The target is a serine aminopeptidase S33 domain-containing protein from Aphanomyces astaci, and the sequence used may represent only one domain of it. Its binding site consisted of a β-strand with helices and loops on either side.

Target sequence: MAAFHQLPFTKFARSTGQHIAYSKLDPSVASTSASRTFVCVADLGEIRYTYRFLAPLLAQAGHTAYMVDLRGMGDSSSRYSSYSVESCTEDIDALVESIASPVA

Starting nanobody (VHH): QVQLQESGGGLVQAGGSLRLSCTTSGLTSSIFMISWFRQAPGEEREFVGAILVASGYTDYADSVKGRFTISRDNAKNTFYLQMNSLKTEDTAVYYCAAILSSRGRIVILRFYWGQGTQVTVSS

Residues are numbered sequentially along each chain, not by an antibody scheme. All structures were generated by modelling, and every binding effect was predicted from them rather than measured.

Initially, the nanobody's CDR3 paired through its backbone with the target strand at T37, V39 and V41. Its side chains reached the target's I92–A100 helix, while CDR1, CDR2 and the framework met the helix carrying target F53, L54 and L57. Each round mutated the reference, meaning the best nanobody so far, and was compared with it.

## Round 1

L109Y+R110Q+F111Y, all in CDR3, weakened the modelled interaction. In the reference, L109 lay against target F38 and C40 while pairing with the strand, R110 made little contact, and F111 rested on target Y51. The variant could not be placed reliably. A tyrosine may be too bulky at 109, but the three effects could not be separated.

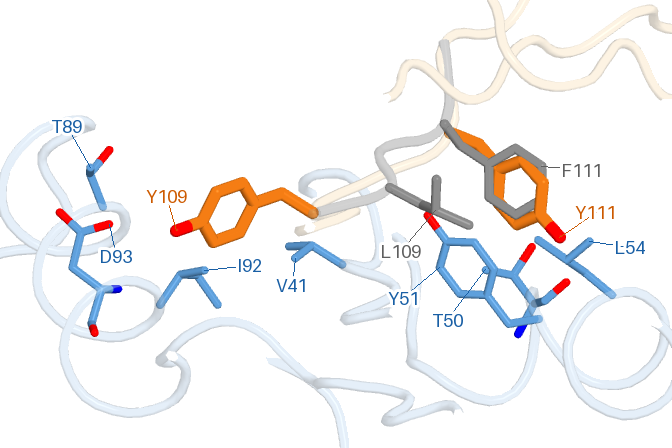
L109Y and F111Y near target V41, Y51 and L54, with the variant overlaid on the earlier pose (old side chains gray, new ones orange, target residues blue). In every panel, a dashed line is a polar contact in that particular model; the discussion ignores those that don't recur across predictions.

## Round 2

With D59V in CDR2 and I106T+I108W in CDR3, the modelled interaction got weaker. D59 had touched target L57, and the two isoleucines had covered target I92, V96, I99 and A100. No dependable pose emerged, perhaps because a polar threonine and a large tryptophan fitted that nonpolar patch poorly.

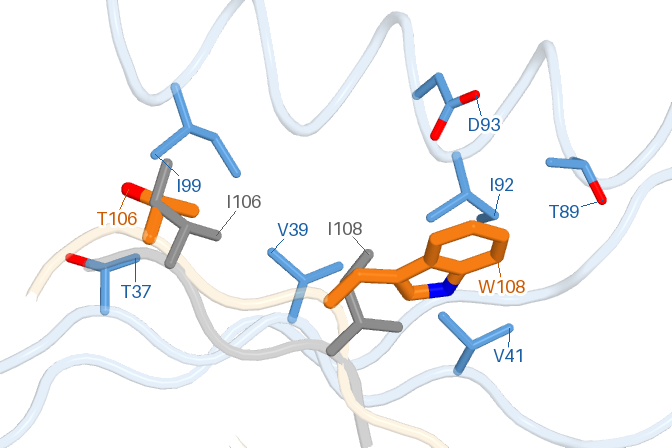
I106T and I108W beside target V39, I92 and I99.

## Round 3

F32V in CDR1 gave a weaker modelled interaction. The phenylalanine had bridged target F38 and L58, and the valine variant's placement was uncertain. In this background, the ring may have supplied packing that nothing else replaced.

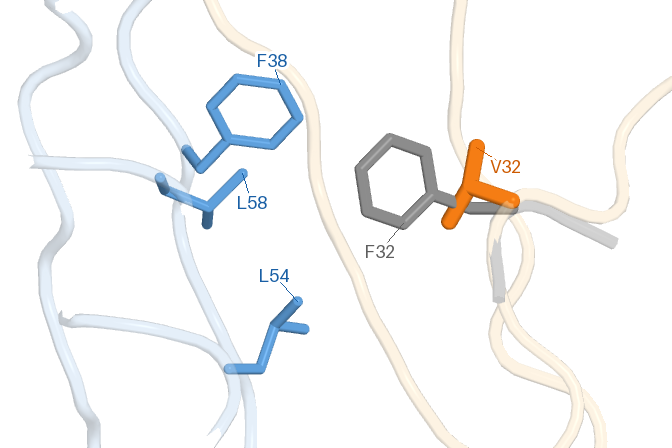
F32V with target F38, L54 and L58.

## Round 4

The modelled interaction weakened with M33N+R105V, in CDR1 and CDR3 respectively. M33 had contacted target L54, and R105 had paired with target T37 through its backbone. The model found no trustworthy arrangement. Valine can make the same backbone bonds, so the polar asparagine facing a leucine was the likelier, though unproven, cause.

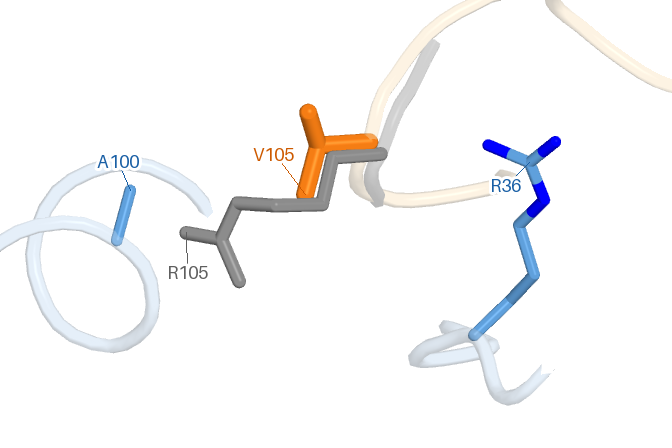
R105V near target R36 and A100.

## Round 5

S102G+L109A in CDR3 made the modelled interaction much stronger. S102 had lacked a stable contact, whereas G102 hydrogen-bonded through its backbone to target R36, and the neighboring binder S101 gained a bond to R36 too. A109 gave up leucine's contact with target F38 and a backbone bond to target Y51, but still touched C40 and paired with V39 and V41.

Glycine may have let the loop turn toward the arginine, and alanine may have eased crowding against the strand. Neither was tested alone. Both were carried into the new reference.

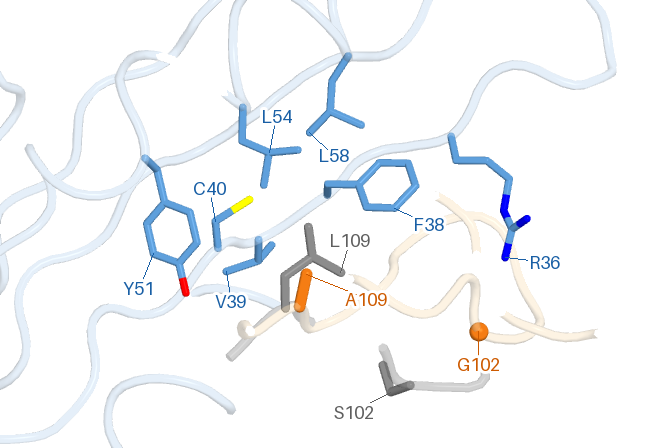
L109A and S102G with target R36, F38, V39 and C40.

## Round 6

A109K+R110Y in CDR3 left the modelled interaction far weaker, with no credible pose. Lysine put a long, charged chain where alanine had sat against target C40. Tyrosine removed the charge with which R110 had formed a salt bridge to target D43 in the reference. Either could have been costly.

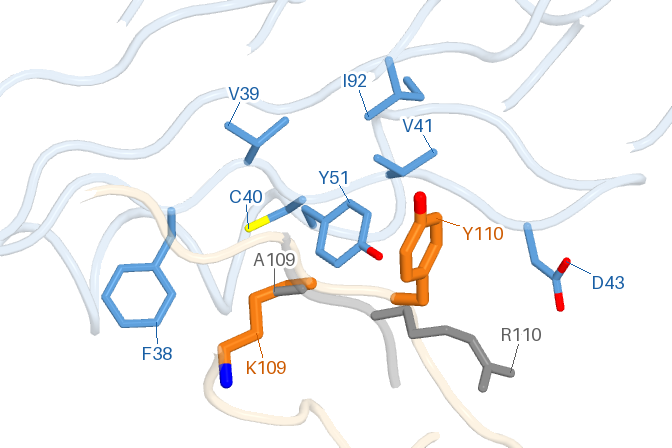
A109K and R110Y near target C40, V41 and D43.

## Round 7

Combining Y57V in CDR2 with R105D+I108Y in CDR3 weakened the modelled interaction. Binder Y57 had leaned on target L57 and Q60 and hydrogen-bonded to the latter, but valine made no lasting contact. D105 preserved the backbone pairing with target T37, while Y108 touched target V41 and I92 instead of I92 and V96. The bond from binder S101 to target R36 also disappeared. Reduced coverage of both helices plausibly contributed.

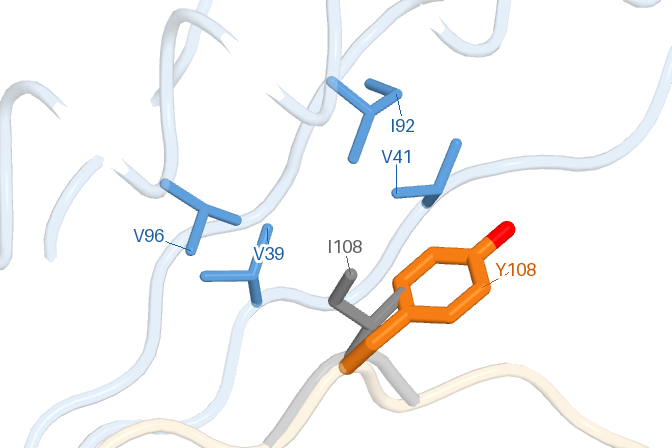
I108Y among target V39, V41, I92 and V96.

## Round 8

Y57N in CDR2, together with I108Y+R110L in CDR3, produced a weaker modelled interaction. Y108 retained target I92 and V96 this time and added a hydrogen bond to D93, and binder A109 bonded to target Y51. However, N57 lost the tyrosine's contacts, L110 exchanged the salt bridge to target D43 for packing on V41, and binder S101 released R36. The new contacts apparently did not cover the losses.

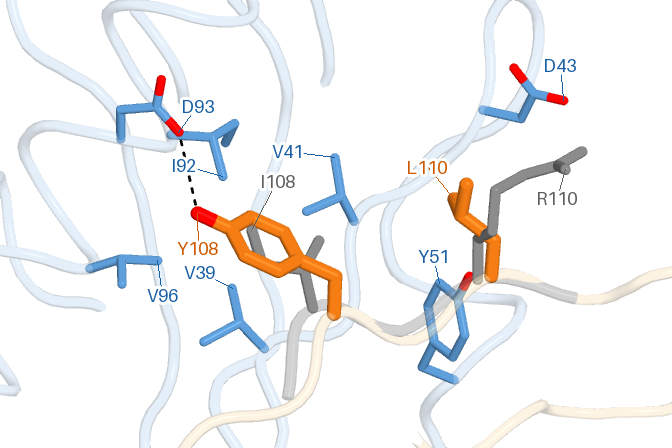
I108Y and R110L with target V41, D43, I92 and D93.

## Round 9

M33F in CDR1 left the modelled interaction essentially unchanged. Phenylalanine kept methionine's contact with target L54 and extended to L57, a natural match for two leucines. The simultaneous loss of binder S101's bond to target R36 may have offset that. The reference kept M33.

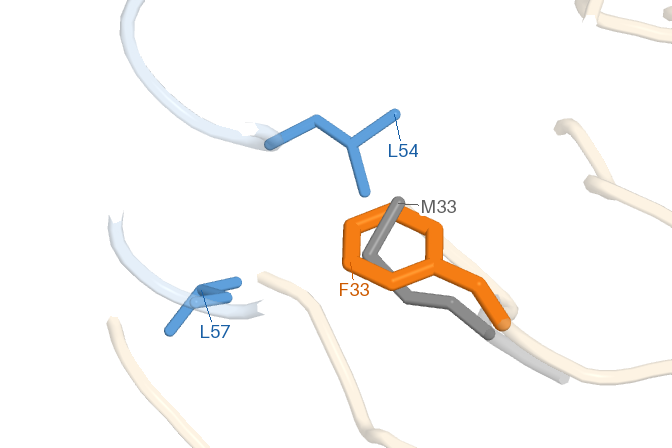
M33F against target L54 and L57.

## Round 10

The modelled interaction held about level with I108V in CDR3. The shorter side chain kept target I92 and lost V96, suggesting that a branched nonpolar residue sufficed without the extra reach. The mutation was not retained.

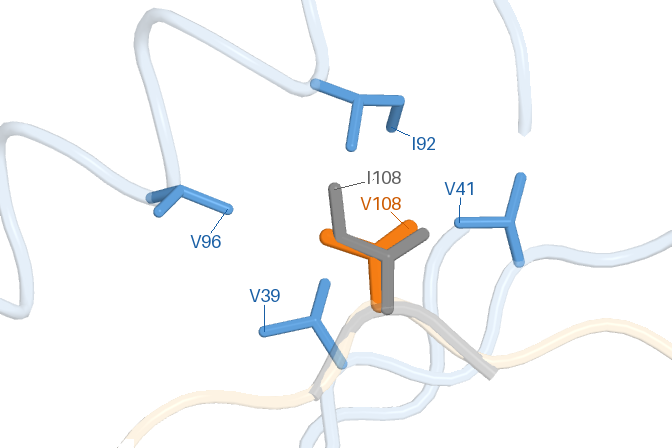
I108V near target I92 and V96.

## Round 11

I106D in CDR3 sharply weakened the modelled interaction. Isoleucine had nestled against target V96, I99 and A100, and the aspartate variant had no reliable placement. Burying a carboxylate there would mean shedding water without gaining a charged partner, a likely explanation for this single mutation's large effect.

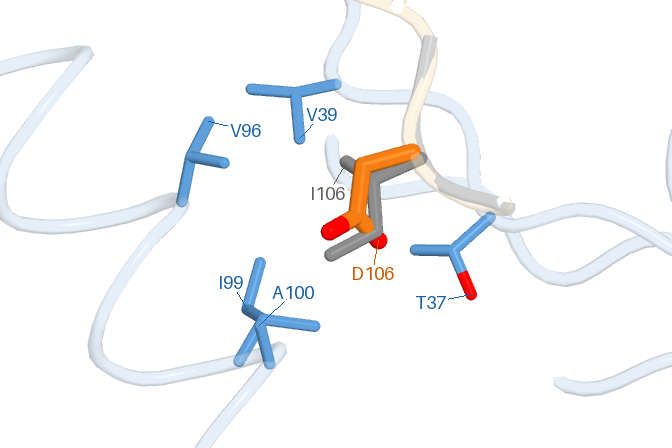
I106D facing target V96, I99 and A100.

## Round 12

With Y57N in CDR2 and R105D+I106F in CDR3, the modelled interaction was weaker. F106 kept isoleucine's three partners and added target T37, and D105 stayed paired with the strand. Binder I108, though, shifted from target V96 to V39, N57 made no stable contact, and binder S101 lost target R36. Phenylalanine seemed to fit, but its own effect remained unknown.

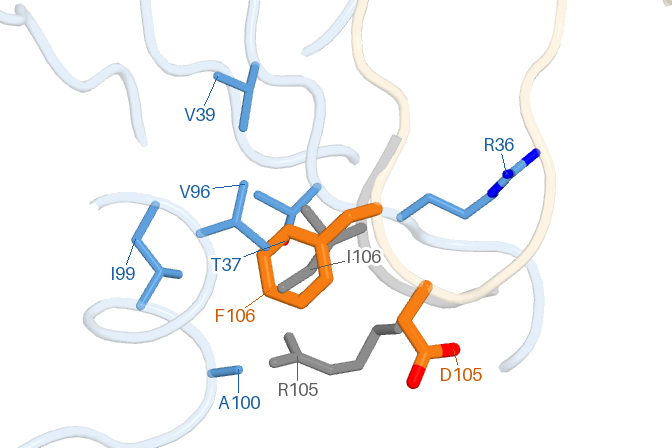
I106F and R105D with target R36, T37, V96 and I99.

## Round 13

Y57R+D59G in CDR2 plus I106S in CDR3 weakened the modelled interaction. All three positions lost their packing: R57 only grazed target Q60 and A61, G59 target L57, and S106 target T37 and V96. Binder M33 and F111 gained target L58 and L54 respectively, while S101 lost R36. Thinner contact with both helices probably outweighed the gains.

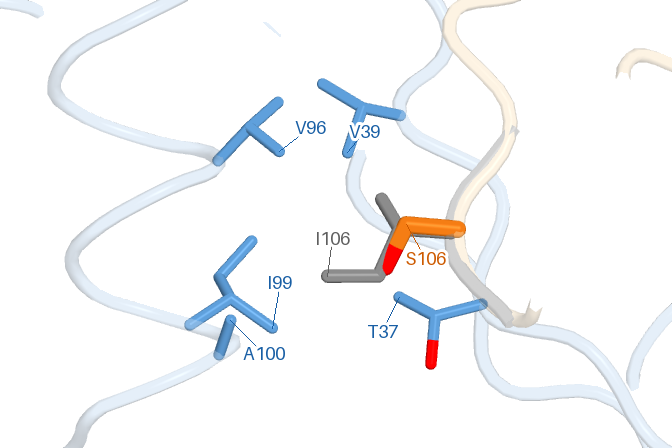
I106S near target T37, V96, I99 and A100.

## Round 14

The modelled interaction became weaker with D59V in CDR2 and R103Y+I108E in CDR3. V59 still contacted target L57, and Y103, like the arginine, only brushed target R36. E108 kept target I92 but lost V96, and binder S101's bond to R36 vanished. Since valine at 108 had lost V96 harmlessly, glutamate's charge was a more plausible liability than that missing contact.

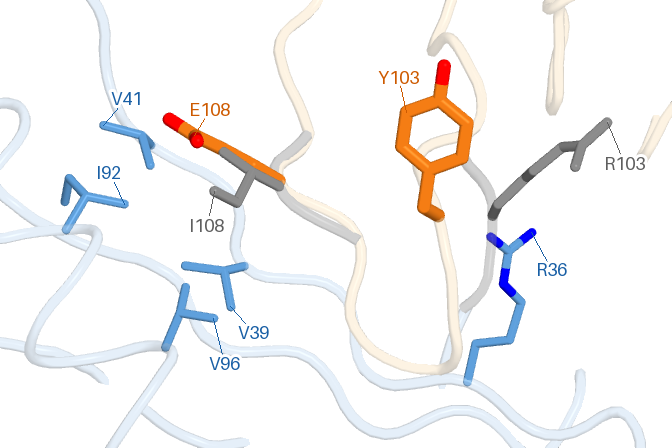
I108E and R103Y with target R36, I92 and V96.

## Round 15

A50V in CDR2 made no appreciable difference to the modelled interaction. Valine packed against target L57, which alanine had scarcely reached, but the hydrogen bonds from binder Y57 to target Q60 and binder S101 to target R36 were lost. The changes may have cancelled, and the reference kept A50.

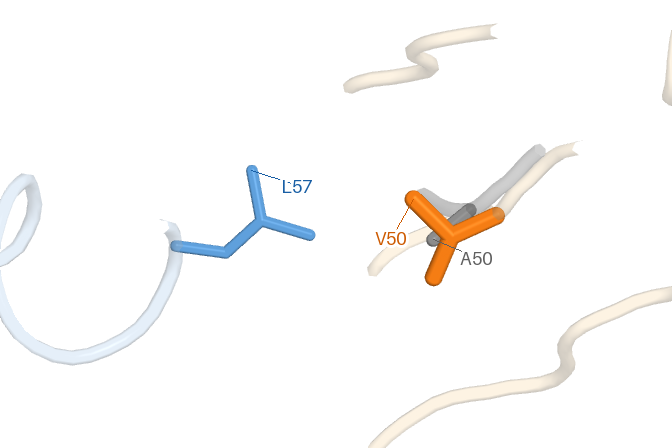
A50V beside target L57.

## Round 16

M33F+S55E+G104S, one mutation in each CDR, strengthened the modelled interaction. F33 again spanned target L54 and L57. Where S55 had made no persistent contact, the longer E55 lay on target A61 and hydrogen-bonded to H63. S104, like glycine, hardly touched target R36.

Elsewhere, binder L52 gained target L58, and binder R105 bonded to the backbone of target S33. Binder Y57 moved from target L57 toward A61, losing its hydrogen bond to Q60. Because M33F alone had been neutral, the gain probably needed at least one of its companions, with E55 the more visible candidate. All three entered the reference.

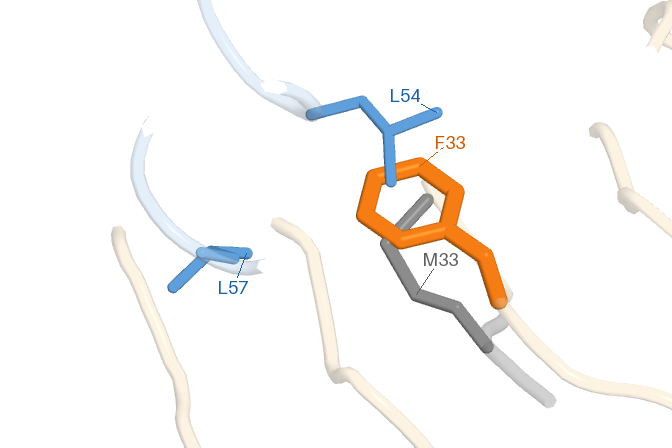
M33F with target L54 and L57.

## Round 17

F32V in CDR1, applied to this reference, made the modelled interaction stronger. Valine kept target F38 and gave up L58, which binder F33 now reached. Binder F47 and A50 gained contact with target L54, although binder R105 lost its bonds to the backbone of target S33 and S35.

The same mutation had been unfavorable in round 3. With a ring now at 33, a smaller residue at 32 may have let the nanobody settle against the helix, though the other intervening mutations could also have mattered. V32 was carried forward.

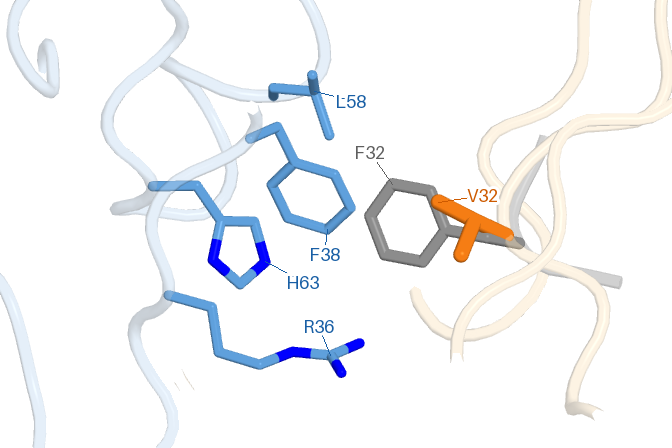
F32V near target F38 and L58.

## Round 18

E55W in CDR2 with I106Q in CDR3 gave a weaker modelled interaction. Tryptophan kept glutamate's contact with target A61 and added packing on H63. Glutamine retained target V96 and A100 but lost I99. An amide on this nonpolar patch was the likelier cost, consistent with I106D, although tryptophan could not be ruled out.

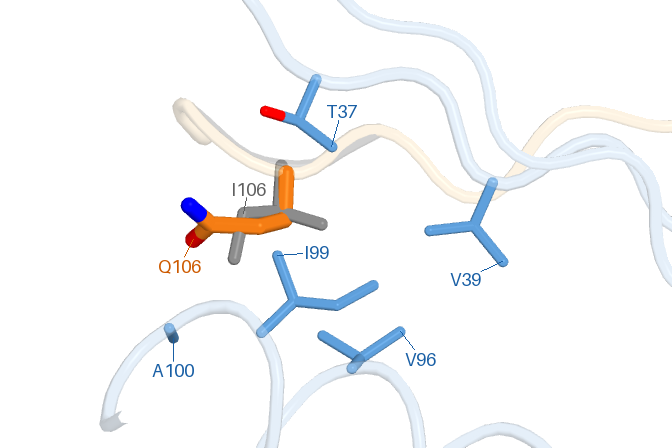
I106Q beside target V96, I99 and A100.

## Round 19

L52D+G102D, in CDR2 and CDR3 respectively, weakened the modelled interaction greatly. L52 had lain across target L57 and L58, whereas aspartate merely skimmed A61. D102 lost glycine's backbone bond to target R36 and formed no salt bridge in its place. Binder F47 and A50 also left target L54, and E55 left A61. New packing by binder I99, S101 and I106 evidently did not compensate, and the reference stood.

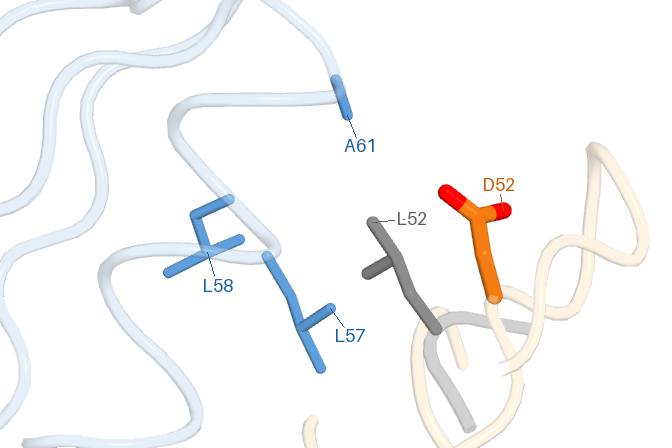
L52D near target L57, L58 and A61.

## What the predictions favor

The best design was the round 17 reference, carrying F32V+M33F+S55E+S102G+G104S+L109A. Its modelled interaction was far stronger than the starting nanobody's, and its interface was predicted with confidence.

Final nanobody: QVQLQESGGGLVQAGGSLRLSCTTSGLTSSIVFISWFRQAPGEEREFVGAILVAEGYTDYADSVKGRFTISRDNAKNTFYLQMNSLKTEDTAVYYCAAILSGRSRIVIARFYWGQGTQVTVSS

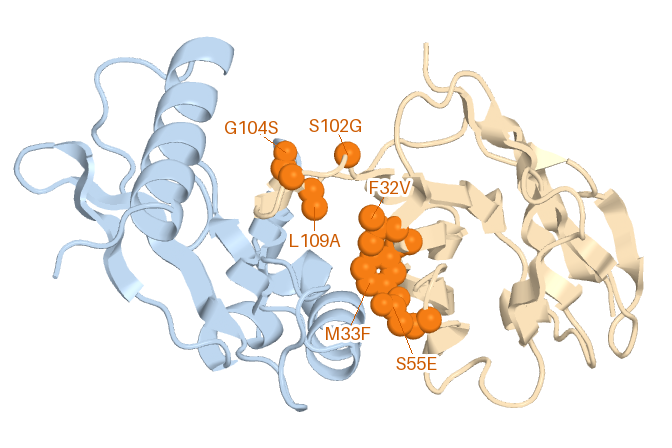
The final complex, with the target in pale blue, the binder in pale orange and the side chains that differ from the start as orange spheres.

The predictions favored a CDR3 that paired with target T37, V39 and V41 through the backbones of binder residues 105, 107 and 109. Alanine at 109 and glycine at 102 were favored as a pair, with binder S101 and G102 bonding to target R36. The target's I92–A100 helix suited nonpolar side chains: isoleucine at binder position 106, and isoleucine or valine at 108.

On the other helix, the preferred design covered target L54, L57 and L58 with binder F33 and L52, supported by F47, A50 and F111. Binder E55 and Y57 reached the helix's end around target A61. Valine at 32, against target F38, was favored only in the later background that included F33.

The clearest thing to avoid was aspartate at binder position 106. Other polar residues there, acidic residues at 52, 102 or 108, large residues at 109, and replacements of Y57 or R110 all appeared in variants predicted to be weaker, but only alongside other mutations, so those warnings are less certain.